# Redesigning a minibinder against a quinolone resistance protein

The target was the quinolone resistance protein of *Lactococcus lactis* subsp. *cremoris*.

Target sequence: MQDVQFTENLLTYANFSGSTLKAVRFLENEAKETFFTACNFKNVELLKNQLEAANFWETVLSGIDFSTNQFERMEVTPQLAKNMKISLSQAPFFTSLFGIEII

Starting binder: PPQTLKIEYRAEDDDGVPVRRRLTIVRDDDGKVDAVVEQRGEDEEDFVERDSYDNADEVRPELREALGDDFPDLVAILVAQLRRA

Predicted structure:
Amino acid sequence: MQDVQFTENLLTYANFSGSTLKAVRFLENEAKETFFTACNFKNVELLKNQLEAANFWETVLSGIDFSTNQFERMEVTPQLAKNMKISLSQAPFFTSLFGIEII
Amino acid sequence: PPQTLKIEYRAEDDDGVPVRRRLTIVRDDDGKVDAVVEQRGEDEEDFVERDSYDNADEVRPELREALGDDFPDLVAILVAQLRRA
């Protein structure tokens, strides 16, 4: 998939798993429980999406900015989440991946 | 509640010139589907209507163009979501 923008879509349960996404932008989508497992992301942007419980297992997320998206939890492979960009409010989920409790 | 699908993608016009297309699909509460394909030149701001459809099955070729030939399962899932209440 190349040079595609998804804008304001209902993507709940949509399955992108095992895909190569090149120059793909997701803008303002409802993407709860959307599947992005084992994807190859090449210039993917995720802007202002609802990503609660979205599944990125085995997808490299390095350098991707999640700060404008909304989620409390997602499925990510911890080693592949290295160098993600997040907002401060998103940090509790990532600390929990390493068994860290915030009090 | 109405379901929508909105995808902007790269295409070529009838003369092979690169263009941007926007597929917008709405399924209302009665299950009626309205699909519109709009088009603009790469350097233009405004989209103009190119095609319209009133059937979910007729949008499959347009979705394949938008998503690429390697994503038939994704096309099938998206069409199935448009056909279900």

All structures and binding effects here were predicted by a model, and experiments might show something different.

## Trial 1: R10S and L74F

Binder R10, on strand 1, lay against target D3 and formed a salt bridge with it, while L74, on helix 2, touched target F16. Predicted binding was essentially unchanged, so the starting design remained the current lead. S10 hydrogen-bonded to D3, perhaps compensating for the salt bridge, and F74 found no lasting contact.

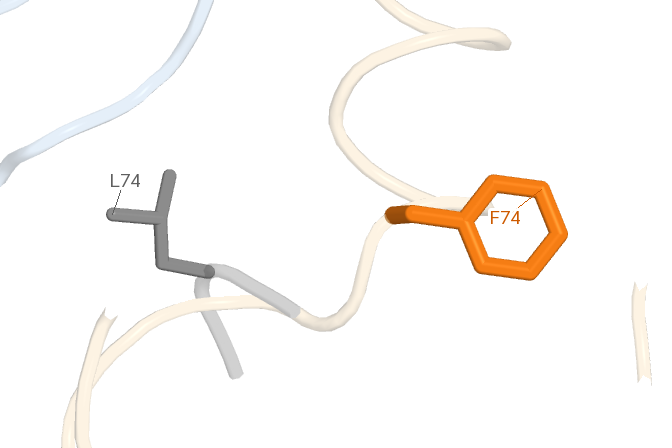
L74F, with the old binder laid onto the new pose, the old side chain gray and the new one orange; target residues, blue in close-ups, are too distant to appear. Each close-up shows one of several predicted models, with close polar atoms joined by dashes; the text follows the consensus of the predictions, so the two can differ.

## Trial 2: E8K and R10Q

Binder E8 paired its backbone with that of target Q5, near the salt bridge from R10 to target D3. Computed binding went down, and the binder could not be placed reliably. Losing the charge pair may have contributed, but serine had been tolerated there, so the charge reversal at position 8 was also suspect.

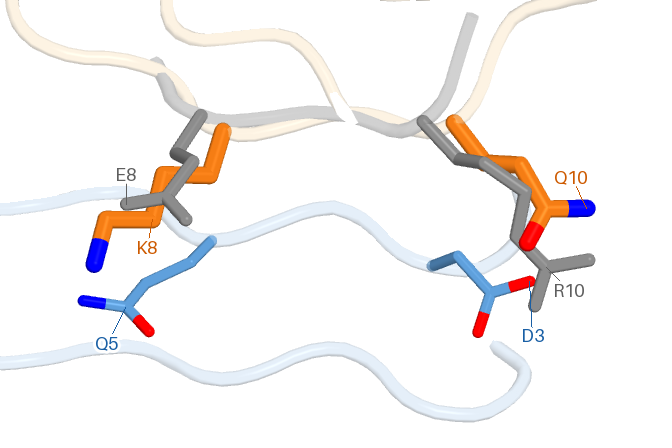
E8K and R10Q beside target D3 and Q5.

## Trial 3: F71M and Q81N

On binder helix 2, F71 rested against target M1 and S19, and Q81 grazed target L10 and T12. The variant came out about level in the prediction and was not kept. M71 made no persistent contact, a loss possibly offset by a hydrogen bond from N81 to the backbone of target L10.

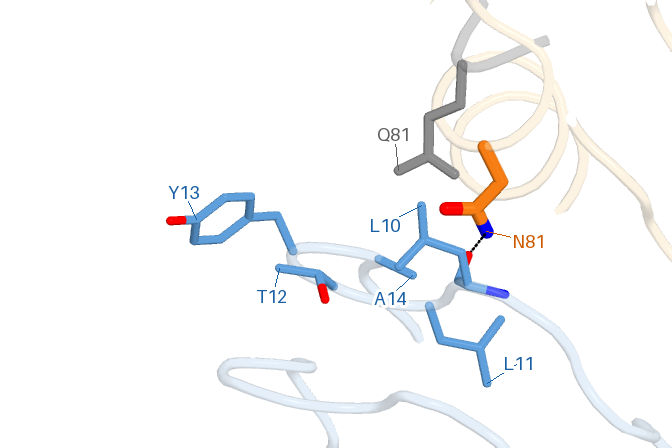
Q81N with target residues L10 through A14.

## Trial 4: R10F and R20H

Both binder arginines engaged target D3, R10 through its salt bridge and R20, on strand 2, through a hydrogen bond to the backbone. The swaps brought a predicted loss. No dependable pose emerged, plausibly because neither ring offered arginine's reach or steady positive charge.

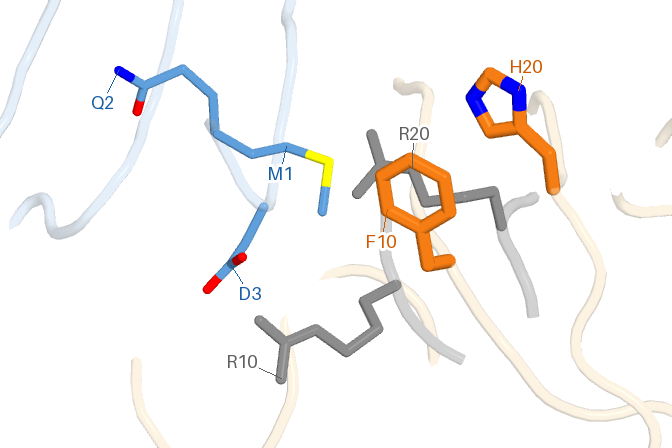
R10F and R20H near target M1, Q2 and D3.

## Trial 5: F71M and L74F

Binder F71 touched target M1 and S19, and L74 touched target F16. Predicted affinity hardly moved, and the current lead stayed. M71 again lost contact, but F74 now reached target M1, A14 and F16, while binder L67 picked up target V4. The hydrophobic packing seemed to have been redistributed without net benefit.

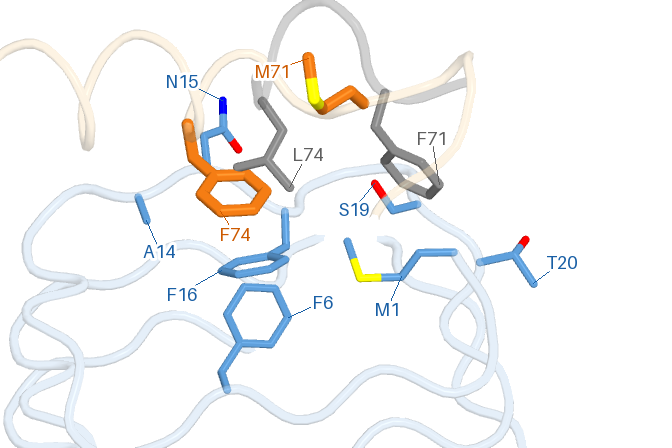
L74F and F71M among target M1, F6, A14, F16 and S19.

## Trial 6: I7N and F71V

Binder I7, on strand 1, lay against target F6, and F71 against target M1 and S19. This pair came out behind in the prediction, with an uncertain pose. Polar asparagine was probably a poor partner for an aromatic ring, and the short valine may have left a gap.

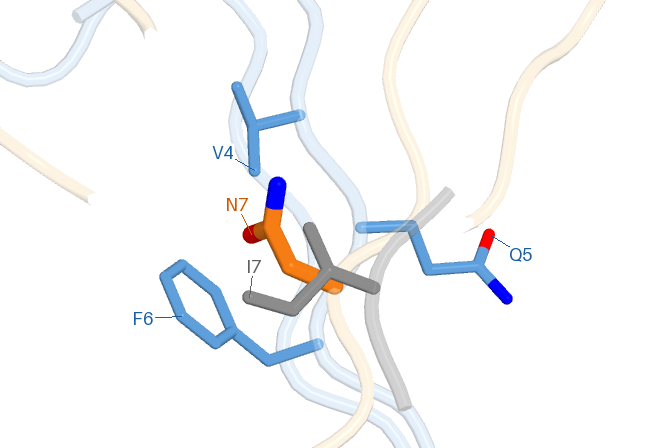
I7N opposite target V4, Q5 and F6.

## Trial 7: Q3Y and R10Y

Binder Q3, in a loop, only brushed target L10, whereas R10 paired with target D3. Predicted binding was reduced, and the model settled on no clear arrangement. As in trial 4, an aromatic ring may have suited D3 poorly, although Q3Y could have shared the blame.

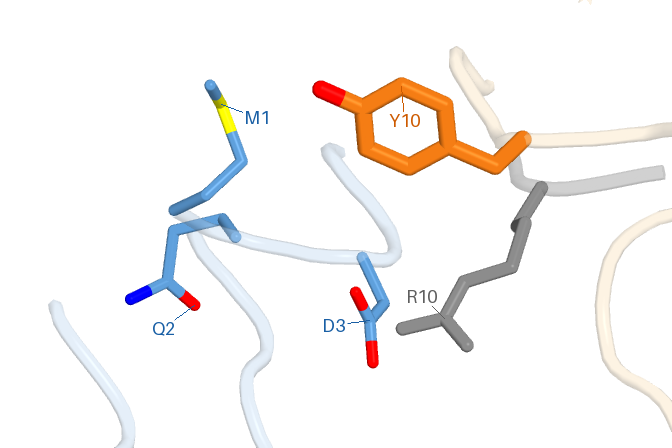
R10Y next to target M1, Q2 and D3.

## Trial 8: I7L and P72T

Binder I7 contacted target F6, while P72, on helix 2, had no regular partner on the target. The result was a predicted gain, and both swaps entered the current lead.

The pose shifted, with L7 touching both V4 and F6 of the target. Binder L67 and F71 also reached V4, and binder L5 moved from target N9 to F6, while binder K6 gave up its packing and backbone pairing with target T7. Leucine branches farther from the backbone than isoleucine, which may have allowed a snugger hydrophobic cluster. Removing proline could also have altered the helix, so neither swap could claim the credit alone.

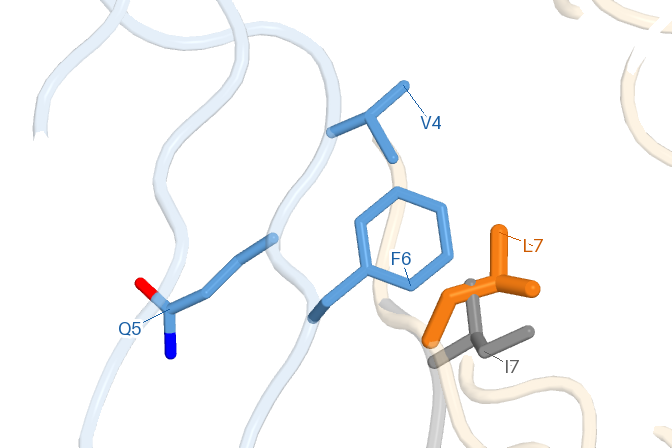
I7L alongside target V4, Q5 and F6.

## Trial 9: E8Y and L67R

In the new lead, binder E8 still paired with the backbone of target Q5, and L67, on helix 1, touched target V4. Computed binding went down sharply. No trustworthy pose remained, and a likely cause was the cost of burying arginine's charge in the hydrophobic cluster, though E8Y may have added to it.

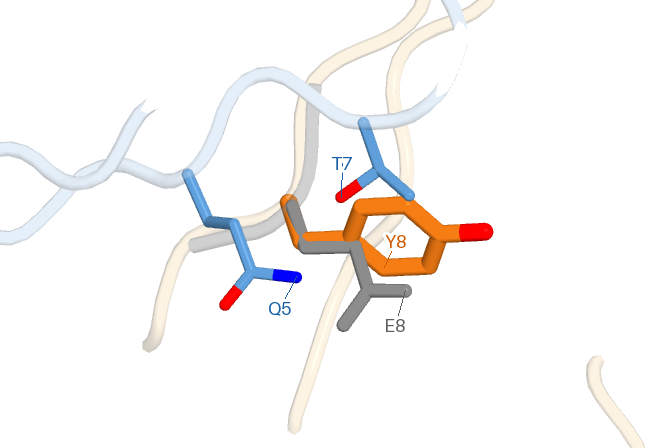
E8Y near target Q5 and T7.

## Trial 10: V33L and Y53F

Neither V33, on binder strand 3, nor Y53, on strand 4, touched the target consistently. Predicted affinity was lower after the swaps. The new residues also lacked lasting contacts, and binder P2 gained packing against target L10, so the contacts did not explain the loss.

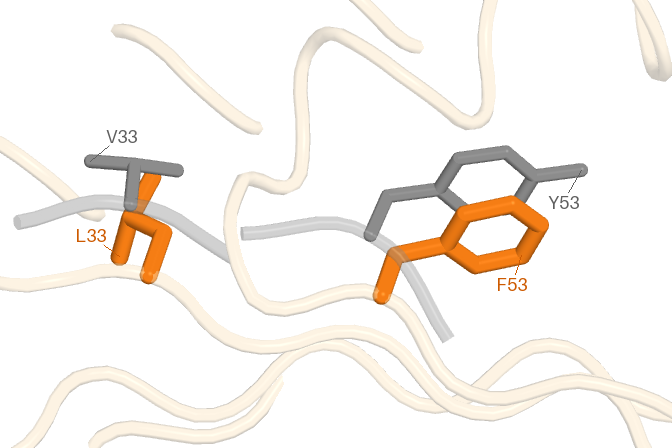
V33L and Y53F, with no target residue near enough to draw.

## Trial 11: Y9I and R10D

Binder Y9 skimmed target D3 and V4. R10 leaned on target M1 and held D3 by both backbone pairing and a salt bridge. The predicted loss was large, and the binder's placement became unreliable. Aspartate at position 10 probably repelled D3, while the effect of Y9I could not be separated.

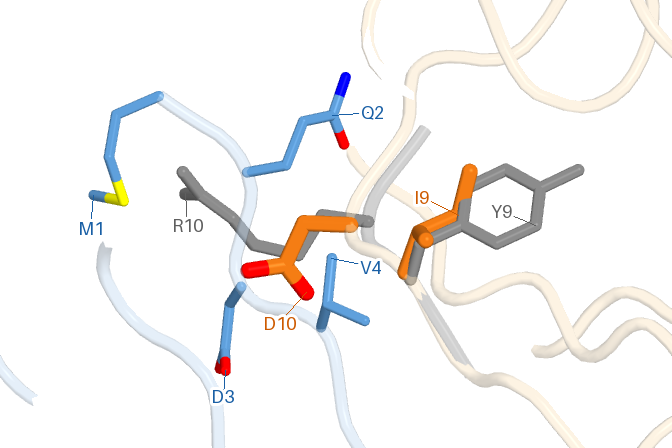
R10D and Y9I with target residues M1 through V4.

## Trial 12: L7A and L74K

Binder L7 sat against target V4 and F6, and L74 against target F16. The variant came out far behind in the prediction, without a credible pose. Alanine presumably hollowed out the cluster, while lysine brought a charge to an aromatic surface.

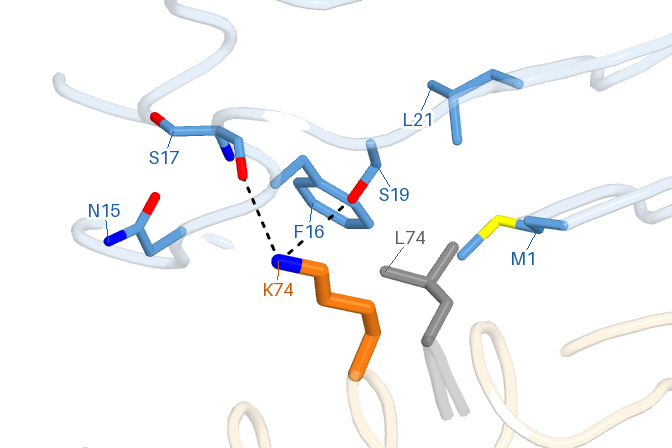
L74K near target M1, N15, F16 and L21.

## Trial 13: L7V and F71D

Binder L7 and F71 both packed against target V4 and F6. Replacing them reduced predicted binding.

The pose shifted, leaving V7 with only F6, while D71 touched target M1 and hydrogen-bonded to its backbone and to target S19. Binder Q3 met target L10, and binder L5 and K6 regained their early contacts with target N9 and T7. However, binder L78 left target F16, and Q81 lost its hydrogen bond to the backbone of target N15. The added contacts apparently could not make up for a thinner hydrophobic cluster.

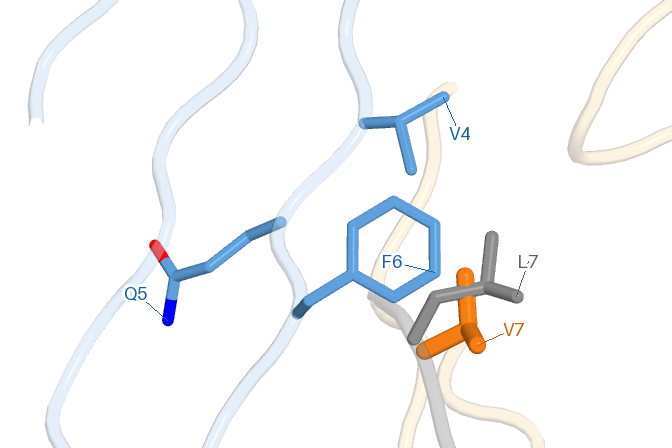
L7V facing target V4, Q5 and F6.

## Trial 14: Y9L and L67I

Binder Y9 made glancing contact with target D3 and V4, and L67 rested on V4. Predicted affinity was much lower, with no well-defined pose. Both variants lacking Y9 had fared badly, suggesting that its ring might support the binder's fold, but isoleucine's branching could also have disturbed helix 1.

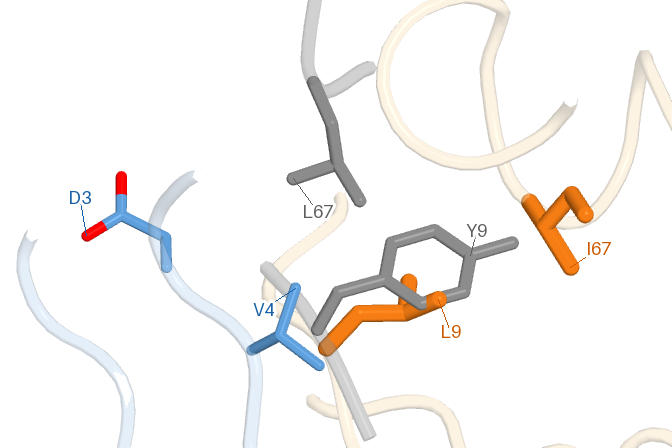
Y9L and L67I beside target D3 and V4.

## Trial 15: K6V and E8Q

Binder K6 and E8 made hydrogen bonds involving the backbone with target N9 and Q5, respectively. Computed binding fell steeply, and the pose was left in doubt. Backbone bonds can survive a change of side chain, so these contacts offered little explanation; the lost charges may have mattered.

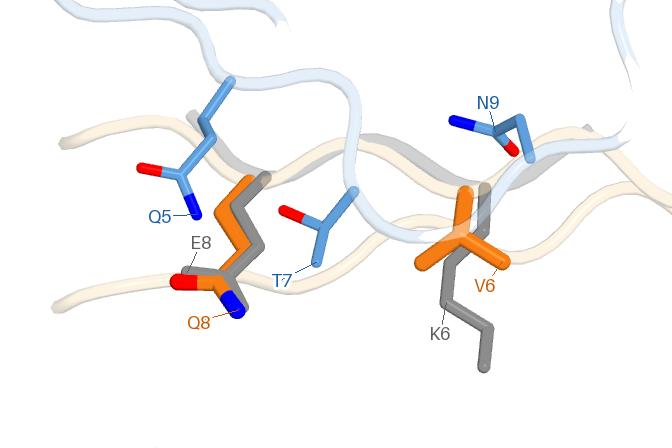
K6V and E8Q with target Q5, T7 and N9.

## Trial 16: T4V and I77V

T4, on binder strand 1, lightly touched target N9 and L10, and I77, on helix 2, just reached target N15. Predicted binding was greatly improved, and both swaps joined the current lead.

Neither valine held a steady contact with the target. Instead, binder Q3 gained a hydrogen bond to the backbone of target E8, and binder K6 formed a salt bridge with that same residue. The benefit was probably indirect. Valine's preference for strands may have steadied the segment between Q3 and K6, but neither swap was tested alone.

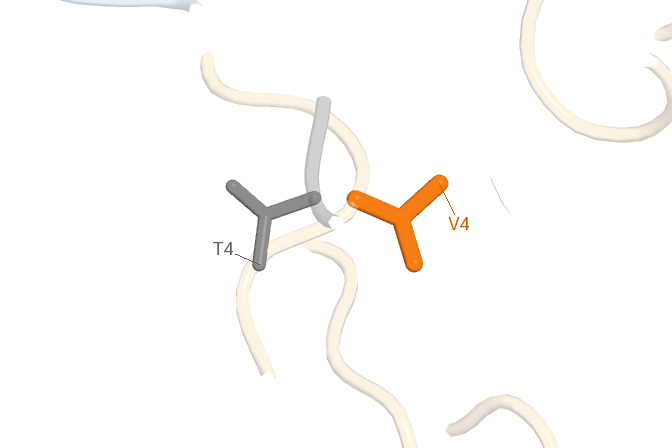
T4V, with no target residue within drawing distance.

## What the predictions favored

The best design came from trial 16. It carried T4V, I7L, P72T and I77V, had a confidently modelled interface, and showed a large predicted gain over the start.

Final binder: PPQVLKLEYRAEDDDGVPVRRRLTIVRDDDGKVDAVVEQRGEDEEDFVERDSYDNADEVRPELREALGDDFTDLVAVLVAQLRRA

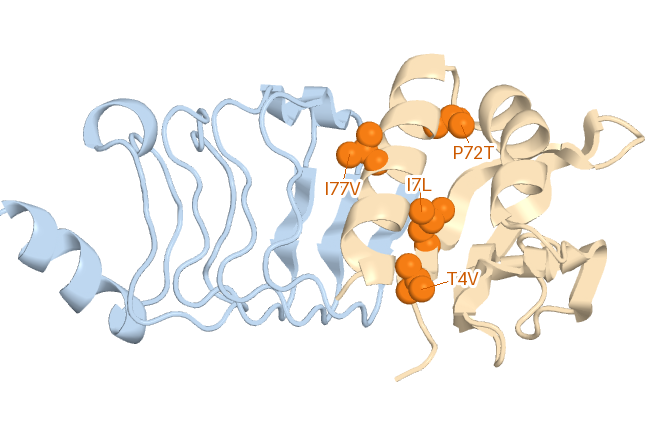
The final complex, with the target pale blue, the binder pale orange and the side chains changed from the start as orange spheres.

The predictions favored sizeable hydrophobic side chains over target V4, F6 and F16. In the final binder, L5, L7, F71 and L78 covered F6, L67 and F71 met V4, and L78 also reached F16. The best variants had leucine at position 7, while methionine at 71 and phenylalanine at 74 were tolerated in the starting design.

They also favored a binder strand aligned with the target's N-terminal segment, with binder E8 and R10 pairing backbones with target Q5 and D3. Arginine suited position 10, and serine appeared acceptable. A positive K6 and a polar Q3 complemented target E8, and binder Q81 hydrogen-bonded to the backbone of target N15.

Predicted losses accompanied small or polar residues at binder position 7, charges at 67, 71 or 74, aromatic, acidic or glutamine side chains at 10, and replacement of K6, E8, Y9 or R20. Because every swap came with a partner, these preferences remained inferences, and positions with little direct contact also moved computed binding in both directions.